A lone phenylalanine, set on a strand beside helices bearing leucines and isoleucines, is the only aromatic residue at the site explored here. The target is a RelE/StbE family mRNA interferase toxin from a type II toxin-antitoxin system of Leptolyngbyaceae, and the binder is a 115-residue nanobody.

Target sequence: MAYRVEFKTEALAEIERLSPTNQERVLRKIRWLGDHFEQLTPQALTGNLSGLFKLRIGDYRSLYSFNDETELITIHRIGHRSGIYL

Starting nanobody: EVQLVESGGGLVQTGDSLRLSCAASGSSSTFGTRAWFRQAPGKQRELVARVNILGSTDYADFAKVRFTISRDTAKQTVYLQMSSLRPEDTAVYYCAVKSKDRTYWGQGTQVTVSS

Predicted structure:
């Protein structure tokens, strides 16, 4: 069953700063996340990022939350793995 | 800076269909949620439909059955397909994009549905 995907304003701004190729890769993988979420085990984050989950997109990561009752994924952050957890 | 240009409005009869288009240009808001609003005479502007960059949609209750929003990301254009039009749908239709903390509006296109 597909989950709907919404974006926080910060995540949209982060996508806009990527190259066109990386924008396409990121959006394609996020669409895949929504389409397959029921079959996935979310990878939780800890510490100051507790409550968020990560999606790997090559060298990029997306940080997201979800609500199973509304079947909604919320994308909070998108960025390069070397800096996104800071 | 985003510029929005609506087209496709006009005078039609009850029961007709009409497709509105909204082309966006500009550098910073092409990834924002796109929306259609309408404002009928004597009424407040109200949401009709919205669609995000991934194609997820939300509709006002009055639009759920008769209207379809769609998005062509390559053309930076959104559409509102309206069917089974009624006189109550008479309004100025505005497209909008929400990006960051701003909403950008088009100038509006008039839709008039006669009996």

All structures and binding effects here are computed predictions, and none is measured. Residues are numbered sequentially along each chain, not by an antibody scheme. Each step alters the current lead, the best design so far, and CDR1, CDR2 and CDR3 are the nanobody's binding loops.

Step 1 makes S56D in CDR2 and K98P in CDR3. The starting nanobody has no reliable placement on the target, so neither old residue has contacts to describe. Does predicted binding drop?

Result: No, it climbs, and this variant becomes the current lead. D56 lies against the target's R4, hydrogen bonds to the backbone of its V5 and forms a salt bridge with its R31. P98 makes no lasting contact. The aspartate looks like the anchor, though this step alone cannot divide the credit.

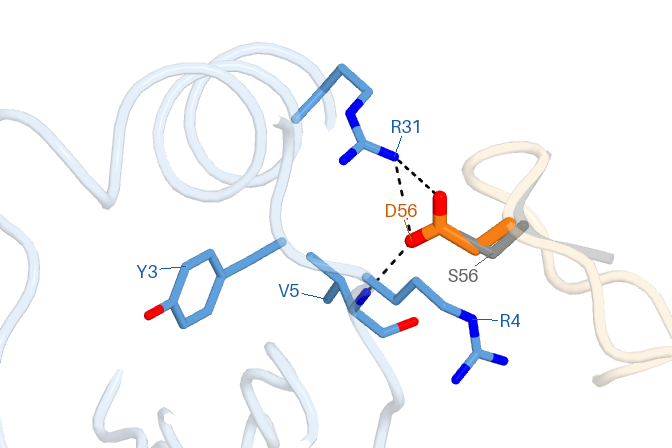
S56D beside target residues Y3, R4, V5 and R31, with the old side chain in gray, the new one in orange and the target's residues in blue. Here and below, any dashes link polar atoms that lie close in one sampled model; the text goes by what most predictions agree on, which may be fewer bonds.

Step 2 pairs N52M with D56V in CDR2. Both old residues hydrogen bond to the backbone of target V5, and D56 also meets target R4 and R31. How would this variant's affinity compare with the lead's?

Result: Predicted affinity is far lower, and the nanobody no longer has a dependable position. Neither hydrophobic side chain can replace the hydrogen bonds to the target's strand, which probably accounts for the loss.

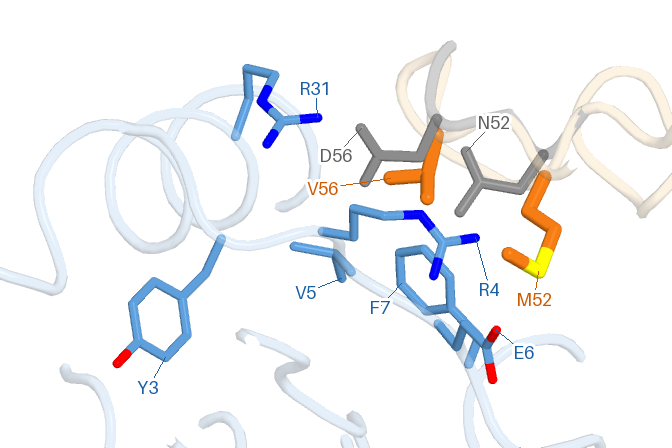
N52M and D56V overlaid on the lead's pose, near target Y3, R4, V5, E6, F7 and R31.

Step 3 tries N52Y alone, replacing the asparagine that bonds to the backbone of target V5. True or false: would this variant outperform the current lead?

Result: False. It is predicted to do far worse, with no convincing complex. A short amide can sit close to a backbone, whereas a tyrosine ring is probably too bulky and holds its polar group too far out.

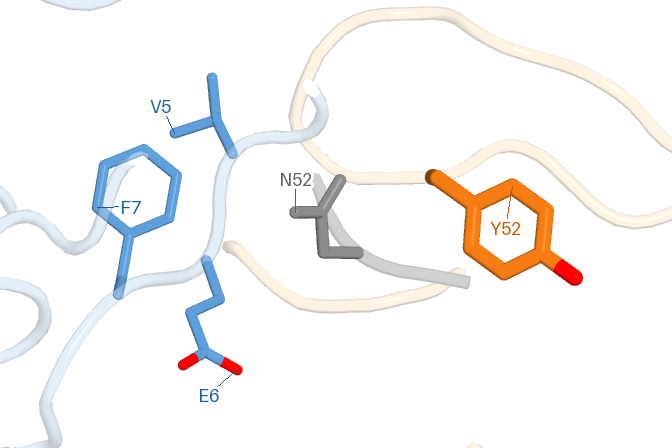
N52Y with target V5, E6 and F7.

Step 4 makes D56G, at the residue that touches target R4, V5 and R31. Which better describes the variant, a stronger binder than the lead or a weaker one?

Result: A much weaker one in the prediction, again without a settled placement. Glycine has no side chain to reach the target's strand, and it may also loosen the loop.

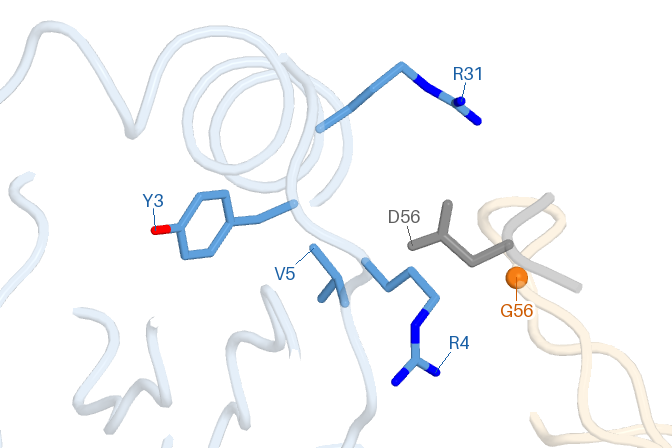
D56G with target Y3, R4, V5 and R31.

Step 5 makes K100D in CDR3, where the lysine rests against target T9. Does binding to the target drop?

Result: No, predicted binding climbs sharply, and K100D joins the lead. D100 sits against target K8 and hydrogen bonds to both the backbone and the side chain of target T9. Elsewhere, binder T30 takes over from S29 in bonding to target E16, binder L54 gains contact with target R31, and binder T57 loses a backbone hydrogen bond with target R4. A short, negative hydrogen bond acceptor plausibly suits this spot better than a positive side chain near the target's own lysine.

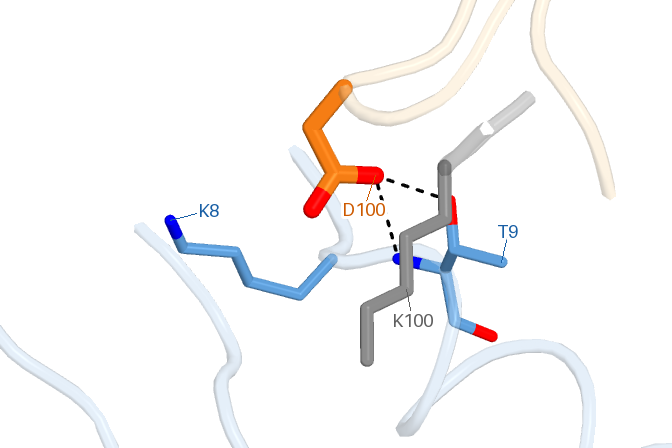
K100D with target K8 and T9, the earlier binder overlaid on the variant's pose.

Step 6 combines I53V and D58T in CDR2. I53 nestles against target F7 and L27, while D58 has no regular partner on the target. How would affinity compare with the lead's?

Result: Computed affinity is roughly unchanged, and the lead stays as it is. V53 reaches the same target residues, and T58 makes no consistent contact. A slightly smaller branched hydrophobic residue appears adequate at position 53.

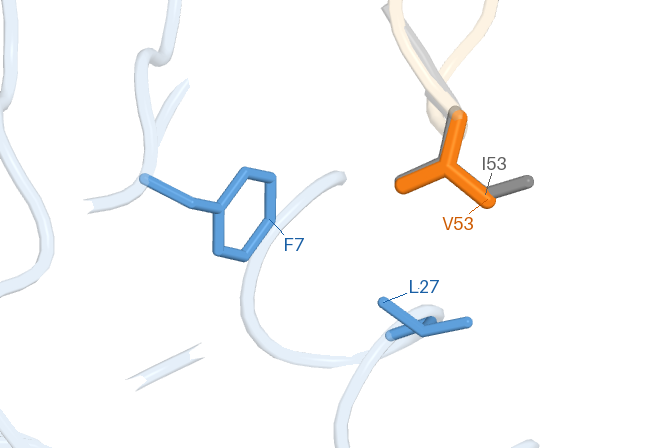
I53V with target F7 and L27.

Step 7 makes S28V in CDR1 and L54Q in CDR2. S28 only grazes target E16, and L54 lies among target V5, F7, L27, I30 and R31. True or false: would this variant beat the lead?

Result: False. It is expected to bind far more weakly, and it docks differently. V28 has no stable contact, and Q54 merely brushes target R4, T70 and L72. Putting a polar amide into a largely hydrophobic patch is the likely cause, although the substitutions are not tested separately.

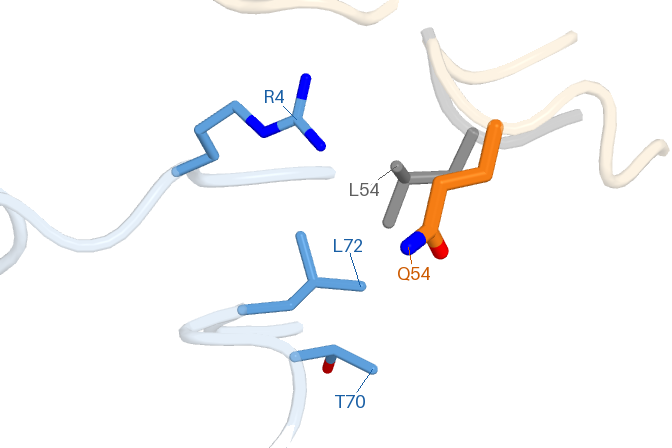
L54Q with target R4, T70 and L72, the earlier binder overlaid on the variant's pose.

Step 8 makes S99L in CDR3, where the serine lightly touches target T9. Is the variant a stronger binder than the lead, or a weaker one?

Result: Neither. Modelled binding is about equal, and the lead is unchanged. L99 skims target T9 and L12, while binder T30 loses its hydrogen bonds to target E16. The added contact may be too slight to matter, or it may be offset by that loss.

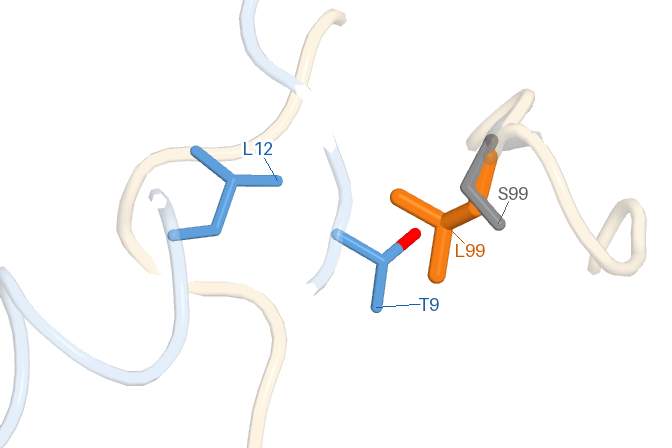
S99L with target T9 and L12.

Step 9 makes F31W and G32K in CDR1. F31 presses against target I15, E16, Q23 and L27, and G32 just reaches target L12. Does binding drop?

Result: Yes, predicted binding drops steeply. W31 keeps the phenylalanine's partners, both new residues lie against target L12, and binder S28 gains a hydrogen bond to target E16. However, binder T30 loses its bonds to that glutamate, and binder L54 parts from target I30. The extra bulk may prop the nanobody out of its closer fit, with either substitution or both responsible.

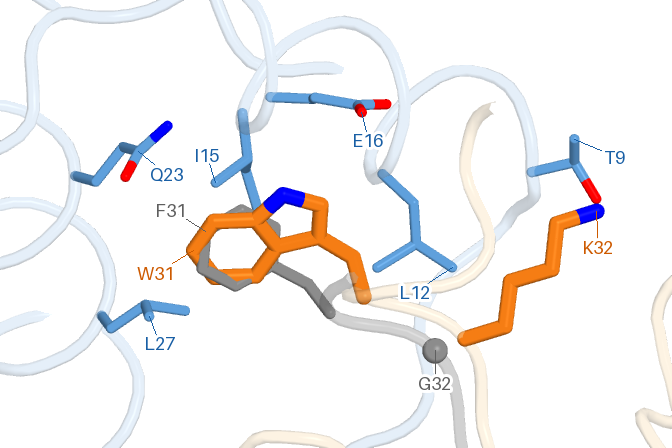
F31W and G32K with target T9, L12, I15, E16, Q23 and L27.

Step 10 makes R50K and D58K in CDR2. R50 sits near the like charge of target R4, and D58 has no persistent contact. How would affinity compare with the lead's?

Result: Predicted affinity is lower, even though K50 forms a salt bridge with target E6. K58 finds no partner, and binder L54 loses touch with target I30. Adding net positive charge to a loop that faces target R4 and R31 may cost more than the new bridge returns.

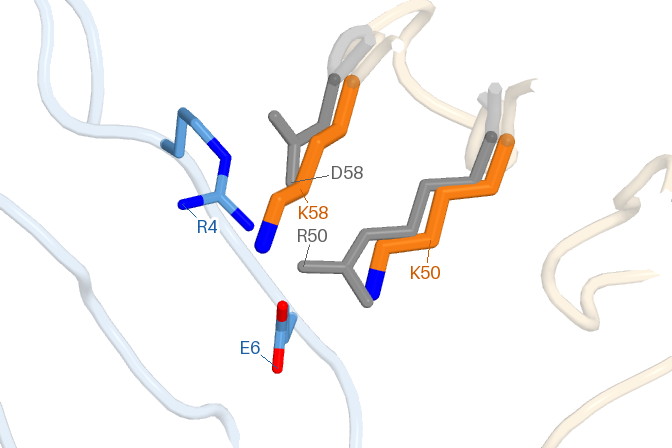
R50K and D58K with target R4 and E6.

Step 11 makes T30M in CDR1. The threonine hydrogen bonds to target E16 through both its backbone and its side chain. True or false: would the variant outperform the lead?

Result: False. The two are predicted to tie, so T30 stays. M30 retains the backbone bond, and binder S29 picks up a hydrogen bond to target E16, which may make up for the missing threonine hydroxyl.

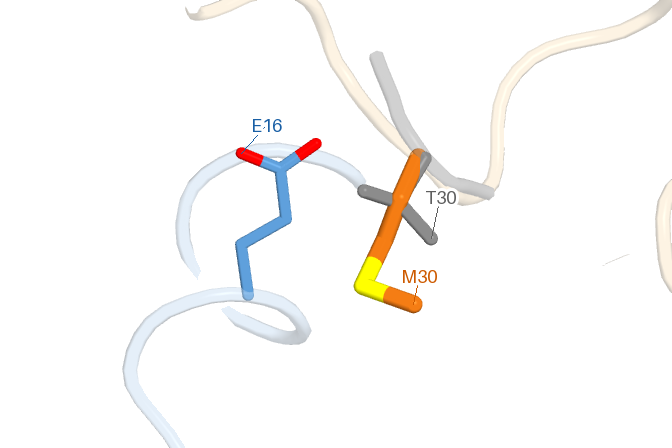
T30M with target E16.

Step 12 combines S29L in CDR1 with S99L in CDR3. The serines make only glancing contact, S29 with target E16 and S99 with target T9. Is this a stronger binder than the lead, or a weaker one?

Result: A stronger one by prediction, and both leucines enter the lead. L29 still only grazes target E16, and L99 brushes target T9 and L12. Since S99L alone gives a tie, S29L seems to matter, either by itself or in combination. The contacts do not explain the gain.

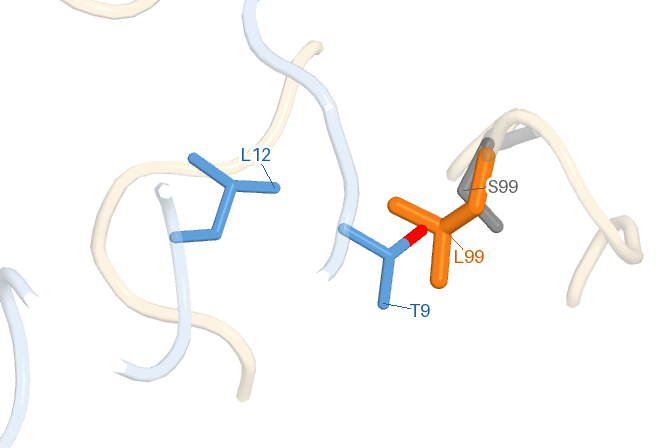
S99L with target T9 and L12.

Step 13 makes F31P in CDR1 and L99F in CDR3. F31 covers target I15, E16, Q23 and L27, while L99 skims target T9 and L12. Does binding drop?

Result: Yes, computed binding falls a long way, and no trustworthy pose remains. Proline cannot span the helical surface as an aromatic ring does, and it constrains the loop's backbone. That is the likelier explanation, but L99F may contribute.

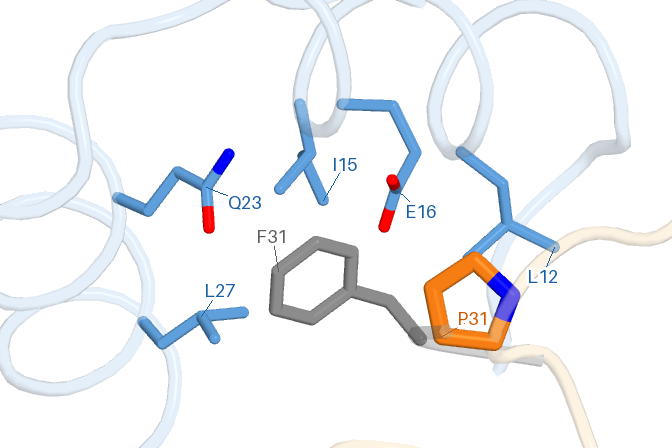
F31P with target L12, I15, E16, Q23 and L27.

Step 14 pairs G32K in CDR1 with D100N in CDR3. G32 is in faint contact with target L12, and D100 meets target K8 and bonds to the backbone and side chain of target T9. How would affinity compare with the lead's?

Result: Expected affinity is far lower. K32 has no firm contact, and N100 keeps only the bond to the side chain of target T9. Binder T30 loses a hydrogen bond to target E16, and binder L54 leaves target I30 and R31. Losing the negative charge, replacing the glycine, or both could be unsettling the wider interface.

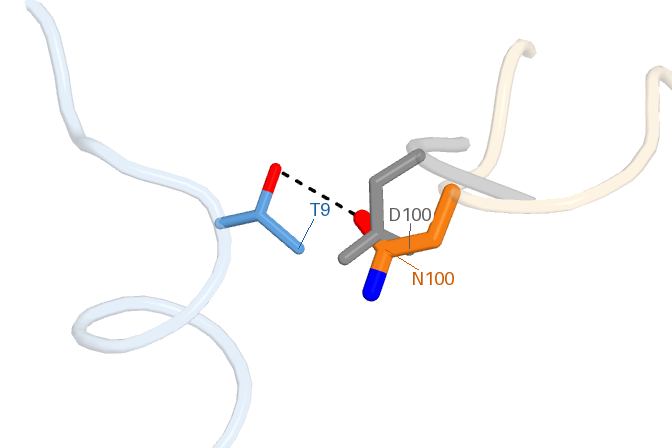
D100N with target T9, the earlier binder overlaid on the variant's pose.

Step 15 makes D56S, restoring the starting residue where the aspartate engages target R4, V5 and R31. True or false: would this variant outperform the lead?

Result: False. It is predicted to fall far short. S56 holds no steady contact, and binder L54 gains a backbone hydrogen bond with target R31 but loses target I30. This single reversal shows that D56 matters in its own right, probably because serine is too short to reach the strand.

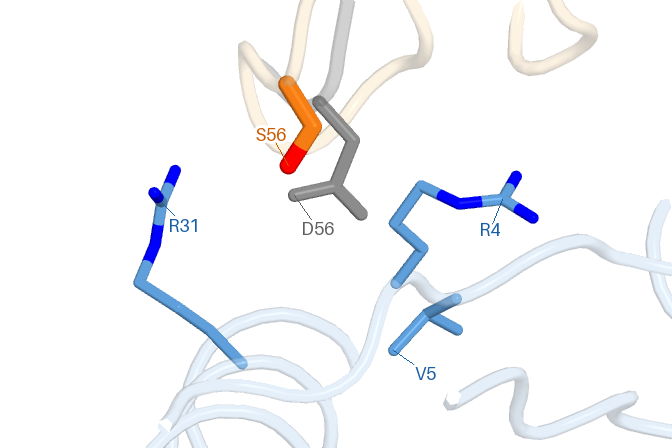
D56S with target R4, V5 and R31.

Step 16 pairs G32M with D100N, replacing the glycine that grazes target L12 and the aspartate that engages target K8 and T9. Is the variant stronger than the lead, or weaker?

Result: Much weaker, as modelled. M32 scarcely reaches target L12, and N100 bonds only to the side chain of target T9. Binder T30 and L54 suffer the same losses as in step 14. The shared pattern might point to D100N, but both variants also give up G32, so the cause remains open.

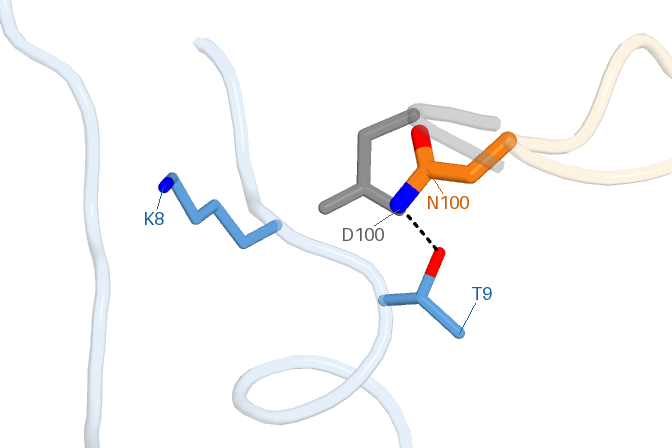
D100N with target K8 and T9.

Step 17 makes L29R in CDR1 and D56Q in CDR2. L29 brushes target E16, and D56 contacts target R4, the backbone of V5 and the charge of R31. Does binding drop?

Result: No, predicted binding holds steady, and the lead is retained. Q56 lacks the salt bridge but lies against target R4 and hydrogen bonds to the backbone of target Y3 and V5. R29 rests on target T9. Binder S28 and T33 gain bonds to target E16 and E6 respectively, while binder T30 loses a bond to target E16 and binder F31 leaves target I15 and Q23. Reaching the strand's backbone may matter more at position 56 than charge does, although L29R could be compensating.

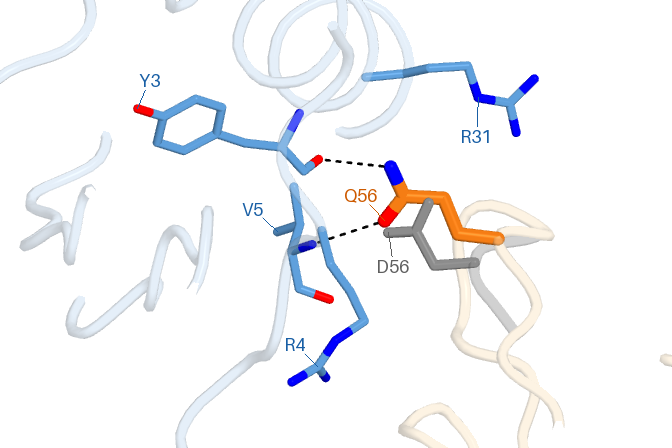
D56Q with target Y3, R4, V5 and R31.

The best design overall is the lead from step 12, which carries S29L, S56D, K98P, S99L and K100D. Its interface is modelled with confidence, and it is predicted to bind far better than the starting nanobody.

Final sequence: EVQLVESGGGLVQTGDSLRLSCAASGSSLTFGTRAWFRQAPGKQRELVARVNILGDTDYADFAKVRFTISRDTAKQTVYLQMSSLRPEDTAVYYCAVPLDDRTYWGQGTQVTVSS

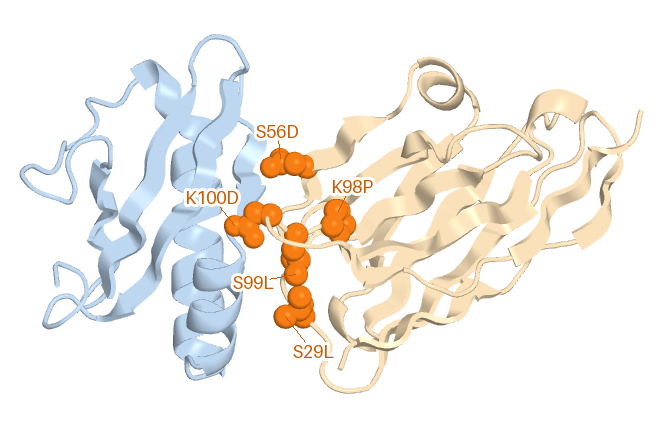
The whole final complex, with the target in pale blue, the binder in pale orange and the side chains that differ from the start as orange spheres.

What does this target want from a binder? The predictions favor a hydrophobic center flanked by hydrogen bonds to the target's backbone. In the center, binder I53 and L54 cover target F7 and L27, with valine also tolerated at 53, and binder F31 lays its ring against target I15, E16, Q23 and L27.

Along the target's strand, they favor a compact asparagine at binder position 52 and a polar side chain at 56 long enough to bond to the backbone of target V5. Aspartate serves there, as does glutamine in the company of L29R. Aspartate at binder position 100 suits target K8 and T9. Position 30, facing target E16, is more forgiving, and leucines at 29 and 99 help as a pair for reasons that are unclear.

The predictions argue against tyrosine at binder position 52, glycine or serine at 56, and lysine at 100. On the less certain evidence of paired substitutions, they also disfavor a polar residue at 54, tryptophan or proline at 31, long side chains at 32, asparagine at 100, and extra positive charge in CDR2.